Target, a bacterial Dabb family protein: MLTHVVFFKLIDHSPSGAAEVRDHILALRDQIPQLRHLEAGVDVVRSERSWDVALLARFDDRAGLDAYAVHPAHVAFAEWLGPRRERSCVVDYESP

Starting nanobody, numbered sequentially along its chain: QVQLVESGGGLVQAGGSLRLACIASGRTSSIDQMAWFRQAPGKEREFVAAIRVKSGSTYYGESVKGRFTISRDNAKNTVYLQMNRLKPEDTAVYFCAAREKSDDYDSPGSSFSFWGQGTQVTVSS

This is the structural model for those sequences.
């Protein structure tokens, strides 16, 4: 099992700006067969160390992640996200 | 390395229009995106509009969508903000900002690191 965790800082981190990004992430759920699990949420604490939106996705293995990365639905999402995203950071980890 | 200078602010009656300009100079070839932000006294800085240098694609904050238009003159390294149907709530200092490389999902991205000194917009009722 591979877990892909991404945090985004957005150019527009207002509630509506963040919710729009969350909804575009969640729209991937039924479009990519390798996605075993997908979760996204808008930060509700808004501390100095908070980011704006989190994504959590799970795959069977690294081959699943690689297929997701090049899938047309994900590529379209990434292109849409580009002008809206300021920064991101990622952790990819394996678990039994 | 990049200097941003805003102009075009001033006093206008509600319902009126203003056009802001932001001239970029210095090492501008690395800039990927330019944007306008605003800040009213006692409030957090708010995103207004952004434009991608390469594609020309635009993106607007919800509060200004349909009233404001961002555009760019590539030859002059100048970004404009056309502000129509102004409201007293639009009163703020408006800042031009720029960021380098903001490409792929795979990259960490970059912060807006270049900022102008701001121009005051005051909308009277």
């Amino acid at each position: 099992m591979l877990t892909h965790v991404v945090f985004f800082k957005l150019i527009d981190h207002s509630p509506s700006g963040a919710a729009e990004v969350r909804d575009h992430i969640l729209a991937l759920r039924d479009q990519i067969p390798q996605l075993r699990h997908l979760e996204a949420g808008v930060d509700v604490v808004r501390s100095e160390r908070s980011w704006d939106v989190a994504l959590l996705a799970r795959f069977d293995d690294r081959a699943g992640l690689d297929a997701y990365a090049v899938h047309p639905a994900h590529v379209a999402f990434a292109e849409w996200l580009g002008p809206r995203r300021e920064r991101s950071c990622v952790v990819d980890y394996e678990s039994p | 390395q990049v200097q941003l200078v805003e102009s075009g602010g001033g006093l206008v009656q509600a319902g009126g229009s203003l056009r802001l300009a932001c001239i970029a100079s210095g090492r501008t070839s690395s800039i990927d995106q330019m944007a306008w932000f605003r800040q009213a006294p006692g409030k957090e800085r708010e995103f207004v509009a952004a434009i991608r240098v390469k594609s020309g694609s635009t993106y607007y904050g919800e509060s200004v969508k349909g009233r404001f238009t961002i555009s760019r003159d590539n030859a002059k390294n100048t970004v404009y903000l056309q502000m129509n149907r102004l409201k007293p709530e639009d009163t703020a200092v408006y800042f031009c900002a720029a960021r380098e490389k903001s490409d792929d999902y795979d990259s960490p991205g970059s912060s807006f690191s270049f900022w102008g000194q701001g121009t005051q917009v005051t909308v009277s009722s």

All structures and outcomes here are computed predictions and may not reflect real binding.

## Variant 1

In silico, the Y59W+S111H variant's affinity declines relative to the reference, the starting nanobody. In CDR2, Y59 rests against target D12 and R84, whereas W59 lies on target P83. In CDR3, H111 keeps the serine's hydrogen bond to target E86 and also reaches R87. Nearby, however, binder R99 lets go of target E86, and binder P108 loses its backbone hydrogen bond to target S88. Disturbing CDR3 along this target strand may be the cost.

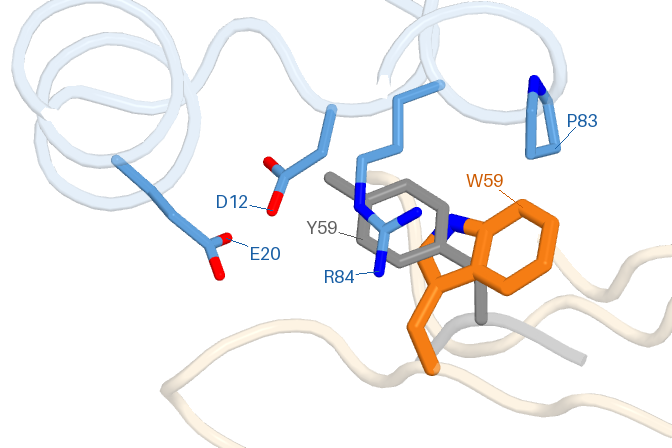
Y59W near target D12, P83 and R84, with the old side chain gray, the new one orange and target residues blue. These views use one predicted model apiece and draw its polar contacts as dashes; the discussion ignores those that don't recur across predictions.

## Variant 2

If Y59W+Y105W+S111H is made, binding is likely to be far poorer. The model cannot place this variant reliably. It differs from variant 1 only at CDR3 position 105, where tyrosine nestles against target F8, H74, A78 and L81. In this background, the larger ring may not fit.

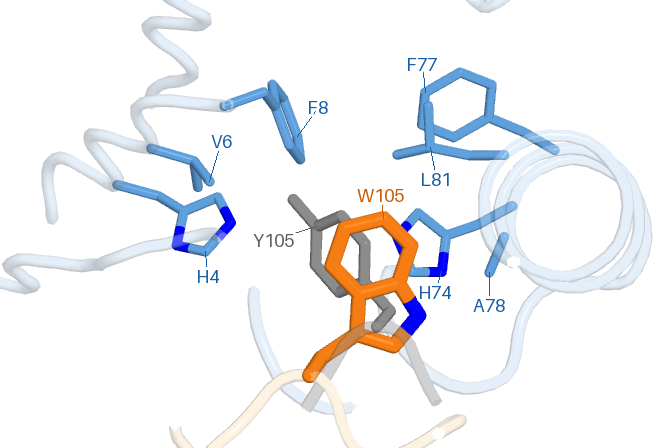
Y105W with target F8, H74, A78 and L81.

## Variant 3

One would expect Y59W+S102D+S111H to bind about as tightly as the reference. W59 now spans target I11, P83 and R84, while H111 touches target E86 without a hydrogen bond. Adding S102D in CDR3 is what recovers the ground lost in variant 1. Since D102 only grazes target R85, the benefit may come from general charge attraction.

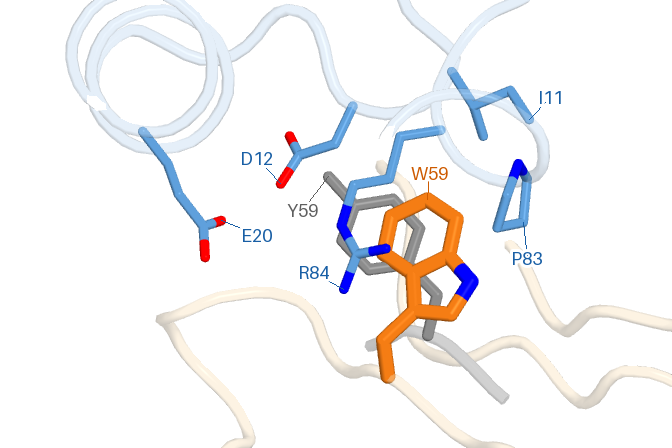
Y59W with target I11, P83 and R84.

## Variant 4

Introducing Y59G+S102L+F112L is predicted to lower binding sharply. No dependable pose emerges. Glycine removes the ring that meets target D12 and R84, and CDR3's F112 gives up its aromatic surface beside target I11. Losing both rings plausibly weakens the nonpolar contact, though S102L could contribute.

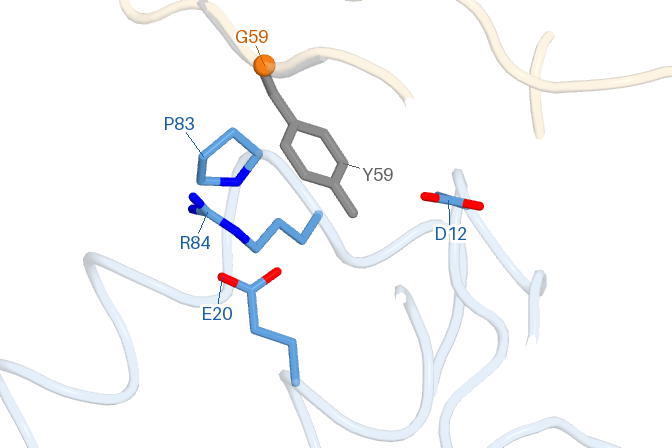
Y59G, laid onto the earlier design's pose, near target D12 and R84.

## Variant 5

The binder is altered by Q33H+M34G, and its modelled grip loosens greatly. The pose becomes uncertain. In CDR1, Q33 hydrogen-bonds to the backbone of target P83, a geometry histidine may not reproduce. M34 has no steady target contact, but this position usually points into the nanobody's core, which glycine could destabilize.

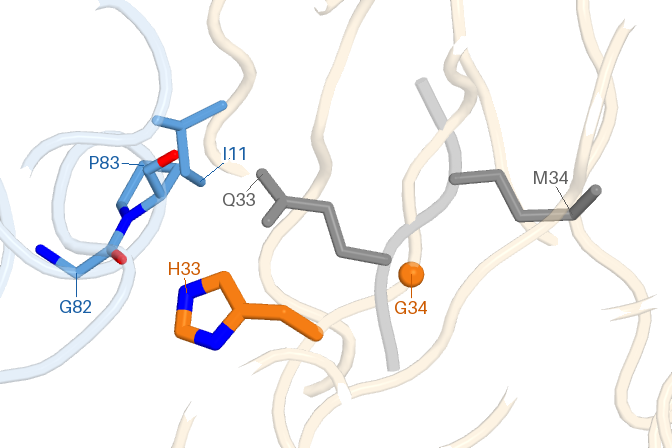
Q33H+M34G with target I11, G82 and P83.

## Variant 6

The computed affinity of Y59E+S107E falls far below the reference's. There is no trustworthy pose to inspect. E59 replaces a ring with a negative charge near the acidic target D12. In CDR3, glutamate may be too long for the place where S107 hydrogen-bonds to target R85 and S88.

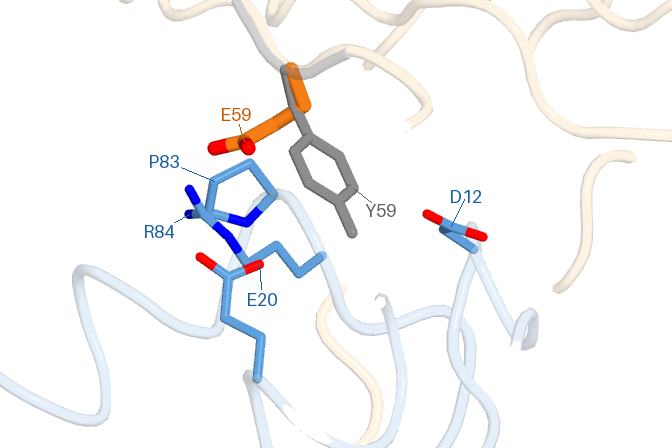
Y59E, laid onto the earlier design's pose, near target D12 and R84.

## Variant 7

With R52L+Y59W+S102D, binding is likely to be better. In CDR2, L52 keeps the arginine's contact with target P83, and a nonpolar side chain suits that proline ring. W59 covers target I11, P83 and R84. D102 now forms a salt bridge with target R85, while binder R99 shifts from the backbone of target E86 toward G82 and P83.

Relative to variant 3, this design both adds L52 and retains S111, so the credit cannot be divided. All three swaps carry forward in the new reference.

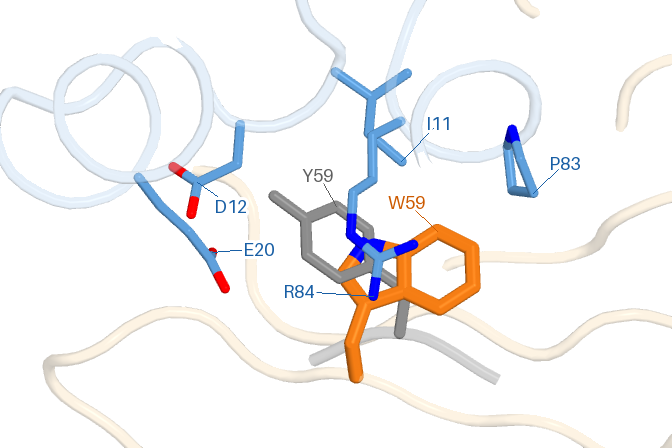
Y59W with target I11, D12, P83 and R84.

## Variant 8

One would expect L52V+R99P+P108E to bind far more weakly than the reference. The model finds no convincing arrangement. In CDR3, proline cannot supply the hydrogen bonds that R99 donates to the backbone of target G82, P83 and R85. P108E also removes a rigid residue opposite target S88, and V52 has less reach toward target P83.

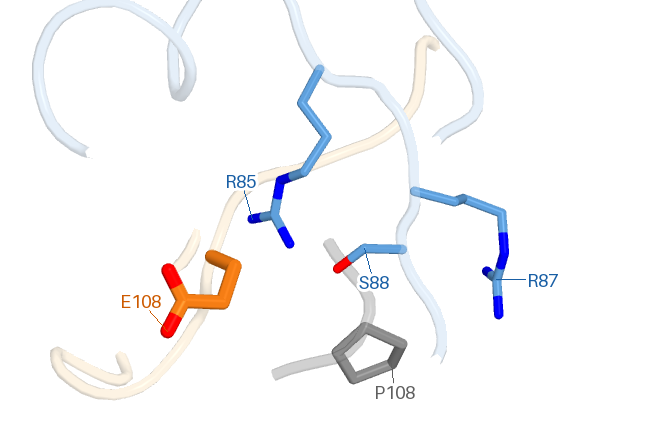
P108E, laid onto the earlier design's pose, with target R85, R87 and S88.

## Variant 9

Introducing R99H+S107Q is expected to reduce binding greatly. The placement is again unreliable. Histidine lacks arginine's length and spread of hydrogen-bond donors, and glutamine adds bulk where the backbone of binder S107 meets target R85. Either could unseat CDR3.

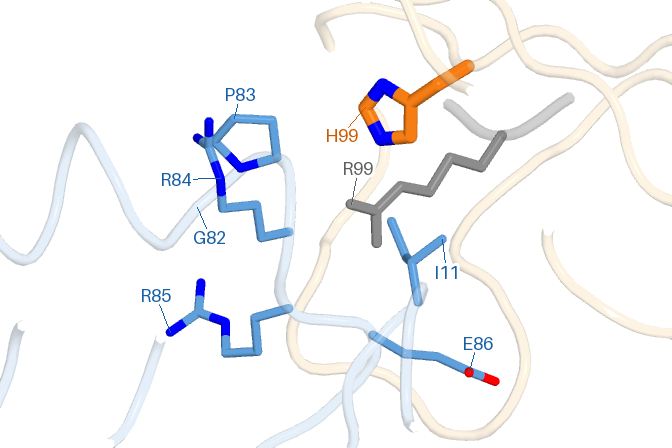
R99H with target G82, P83, R85 and E86.

## Variant 10

The binder is altered by M34V+Y105W, and its predicted grip tightens. In the current reference, Y105 no longer makes steady contact with the target. W105 reaches the helical target residues A69 and H74, and binder S107 regains a hydrogen bond to target R85. V34, like the methionine, has no steady contact.

The broad indole ring is the more visible explanation, but V34 may help indirectly. The same tryptophan hurts in variant 2, so its value seems to depend on the surrounding sequence. Both swaps join the reference.

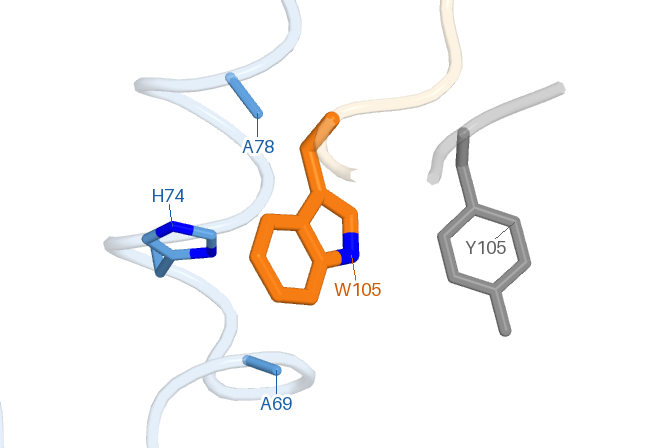
Y105W, with the old binder laid onto the new pose, near target A69, H74 and A78.

## Variant 11

In silico, the affinity of L52G+G109Y drops steeply relative to the reference. Its pose is unresolved. G52 leaves no side chain to cover target P83. CDR3's G109 skims target R85, E86 and R87, where tyrosine may be too bulky or prevent a turn that needs glycine.

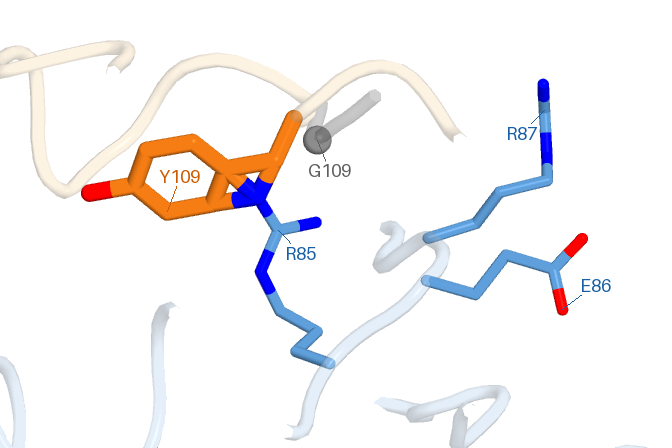
G109Y with target R85, E86 and R87.

## Variant 12

If D102L+F112W is made, binding is likely to be much poorer. Leucine cannot form the salt bridge to target R85, although W112 still meets target I11. Binder S107 and S111 also lose hydrogen bonds to target R85 and E86, and binder W105 leaves target A69. The missing charge, the larger ring or both may shift CDR3.

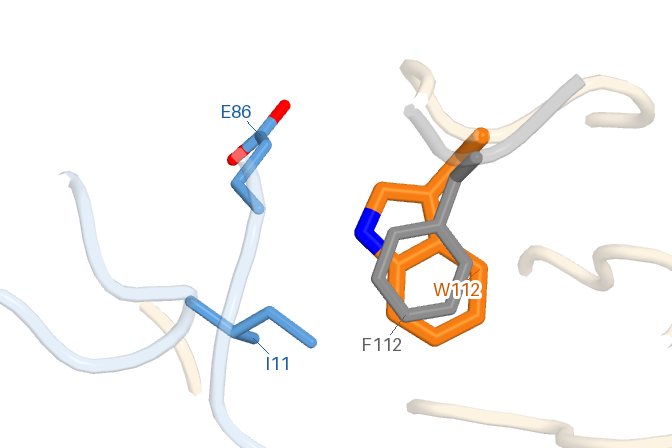
F112W with target I11 and E86.

## Variant 13

One would expect R99S+D104N+S111M to bind much more weakly than the reference. No reliable complex is predicted. Serine is probably too short to replace R99 at the backbone of target P83 and R85, and methionine lacks the hydroxyl that S111 offers target E86. D104N, also in CDR3, removes a negative charge near target R85.

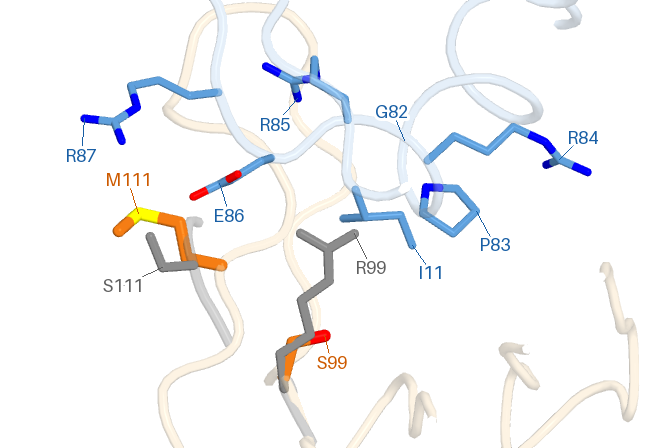
R99S+S111M with target P83, R85 and E86.

## Variant 14

Introducing D104N+F112Y is predicted to lower binding substantially. The swapped residues keep their contacts, with N104 brushing target R85 and Y112 against target I11. Elsewhere, binder F37 gains contact with I11 as W59 loses it, and binder R99 and S107 give up hydrogen bonds to target P83 and R85. The lost charge or added hydroxyl may be responsible, but the contacts do not readily explain so large a drop.

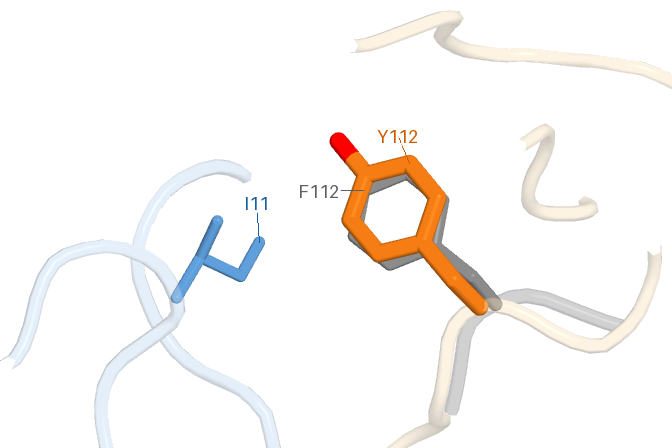
F112Y beside target I11.

## Variant 15

The binder is altered by L52I+S111T, and its computed grip loosens. I52 still touches target P83, but T111 loses the hydrogen bond to target E86, and binder F37 again replaces W59 at target I11. Threonine has a hydroxyl too, so its extra methyl group may prevent the right orientation.

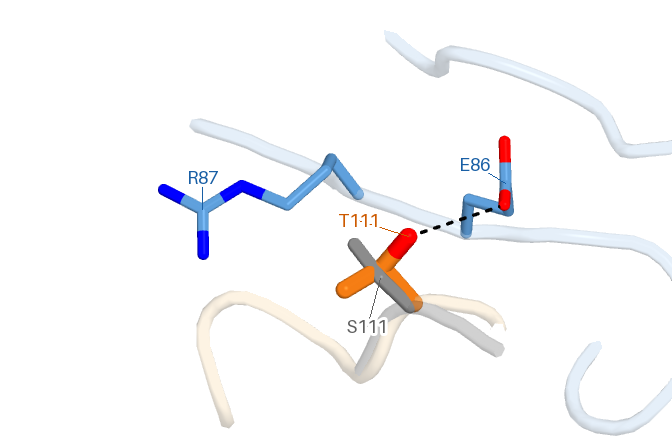
S111T with target E86 and R87.

## Variant 16

The modelled affinity of D102Y+S111N+F112L declines relative to the reference. Y102 trades the salt bridge for contact with target G82 and P83. N111 touches target E86 without hydrogen bonding, and L112 has only a marginal hold on target I11. The tyrosine's new contacts may offset part of these losses.

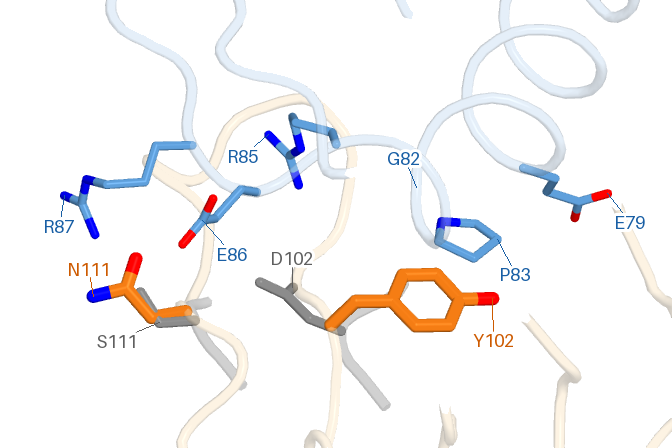
D102Y+S111N with target G82, P83, R85 and E86.

## Variant 17

With W59Y+E100K+S111V, binding is likely to be far poorer. The model cannot settle on a pose. Y59 shrinks the ring spanning target I11, P83 and R84, and valine cannot donate a side-chain hydrogen bond to target E86. CDR3's E100 has no steady contact, but reversing its charge may be unfavorable near an arginine-rich target surface.

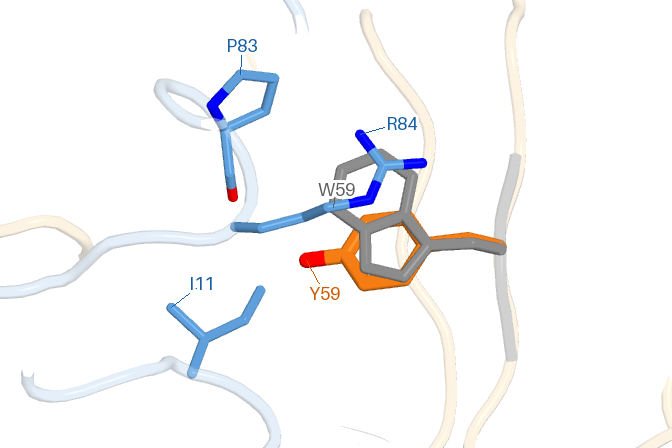
W59Y, laid onto the earlier design's pose, with target I11, P83 and R84.

## Variant 18

One would expect W59L+D102Y+S110P to bind far more weakly than the reference. L59 retains target P83 and R84 but misses I11, and Y102 forfeits the salt bridge to target R85. In CDR3, P110 loses the backbone hydrogen bond to target E86, as might be expected of a residue with no amide hydrogen. Binder S107 and S111 lose hydrogen bonds too, suggesting a broader disruption of the loop.

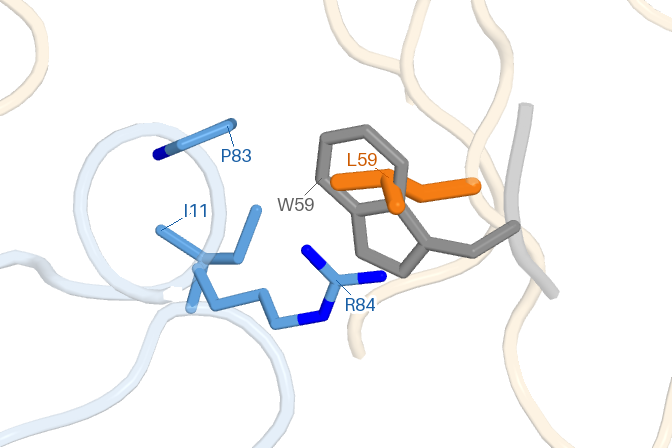
W59L with target I11, P83 and R84.

## Variant 19

Introducing S107W+S110K is expected to lower binding. K110 preserves the backbone hydrogen bond to target E86, which needs no particular side-chain group. W107, however, loses the serine's hydrogen bonds to target R85 and S88. Binder P108 also releases target S88, and binder W105 leaves target A69 and H74, suggesting that the bulky ring pushes this part of CDR3 away.

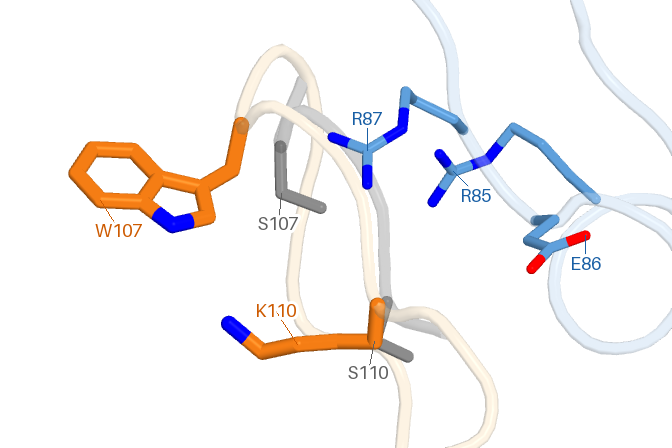
S107W+S110K with target R85, E86 and R87.

## What the target wants

The best design is variant 10, carrying M34V+R52L+Y59W+S102D+Y105W. It has a confidently modelled interface and is predicted to bind far better than the starting nanobody.

Final sequence: QVQLVESGGGLVQAGGSLRLACIASGRTSSIDQVAWFRQAPGKEREFVAAILVKSGSTWYGESVKGRFTISRDNAKNTVYLQMNRLKPEDTAVYFCAAREKDDDWDSPGSSFSFWGQGTQVTVSS

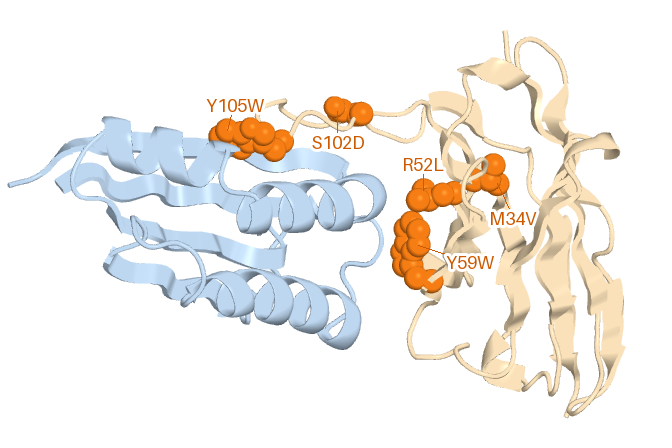
The final complex, with the target pale blue, the binder pale orange and side chains that differ from the start as orange spheres.

Every variant combines swaps, so preferences at single positions remain inferences. The predictions favor nonpolar cover over target I11 and P83, with leucine at binder position 52, tryptophan at 59 and phenylalanine at 47 and 112. In the final background, they also favor tryptophan at binder 105 against target A69 and H74.

Along target P83 to S88, the predictions favor precise polar contacts. Binder Q33 and R99 hydrogen-bond to the target backbone, and D102 pairs with the charge of target R85. Small serines at binder 107 and 111 engage target R85 and E86, while the backbones of binder P108 and S110 pair with target S88 and E86.

The predictions argue against stripping side chains from binder positions 52 and 59, replacing R99 or F112, or removing the negative charges in CDR3. They also disfavor bulk at binder 107, 109 and 111, and proline at 110, where the loop lies close to the target strand.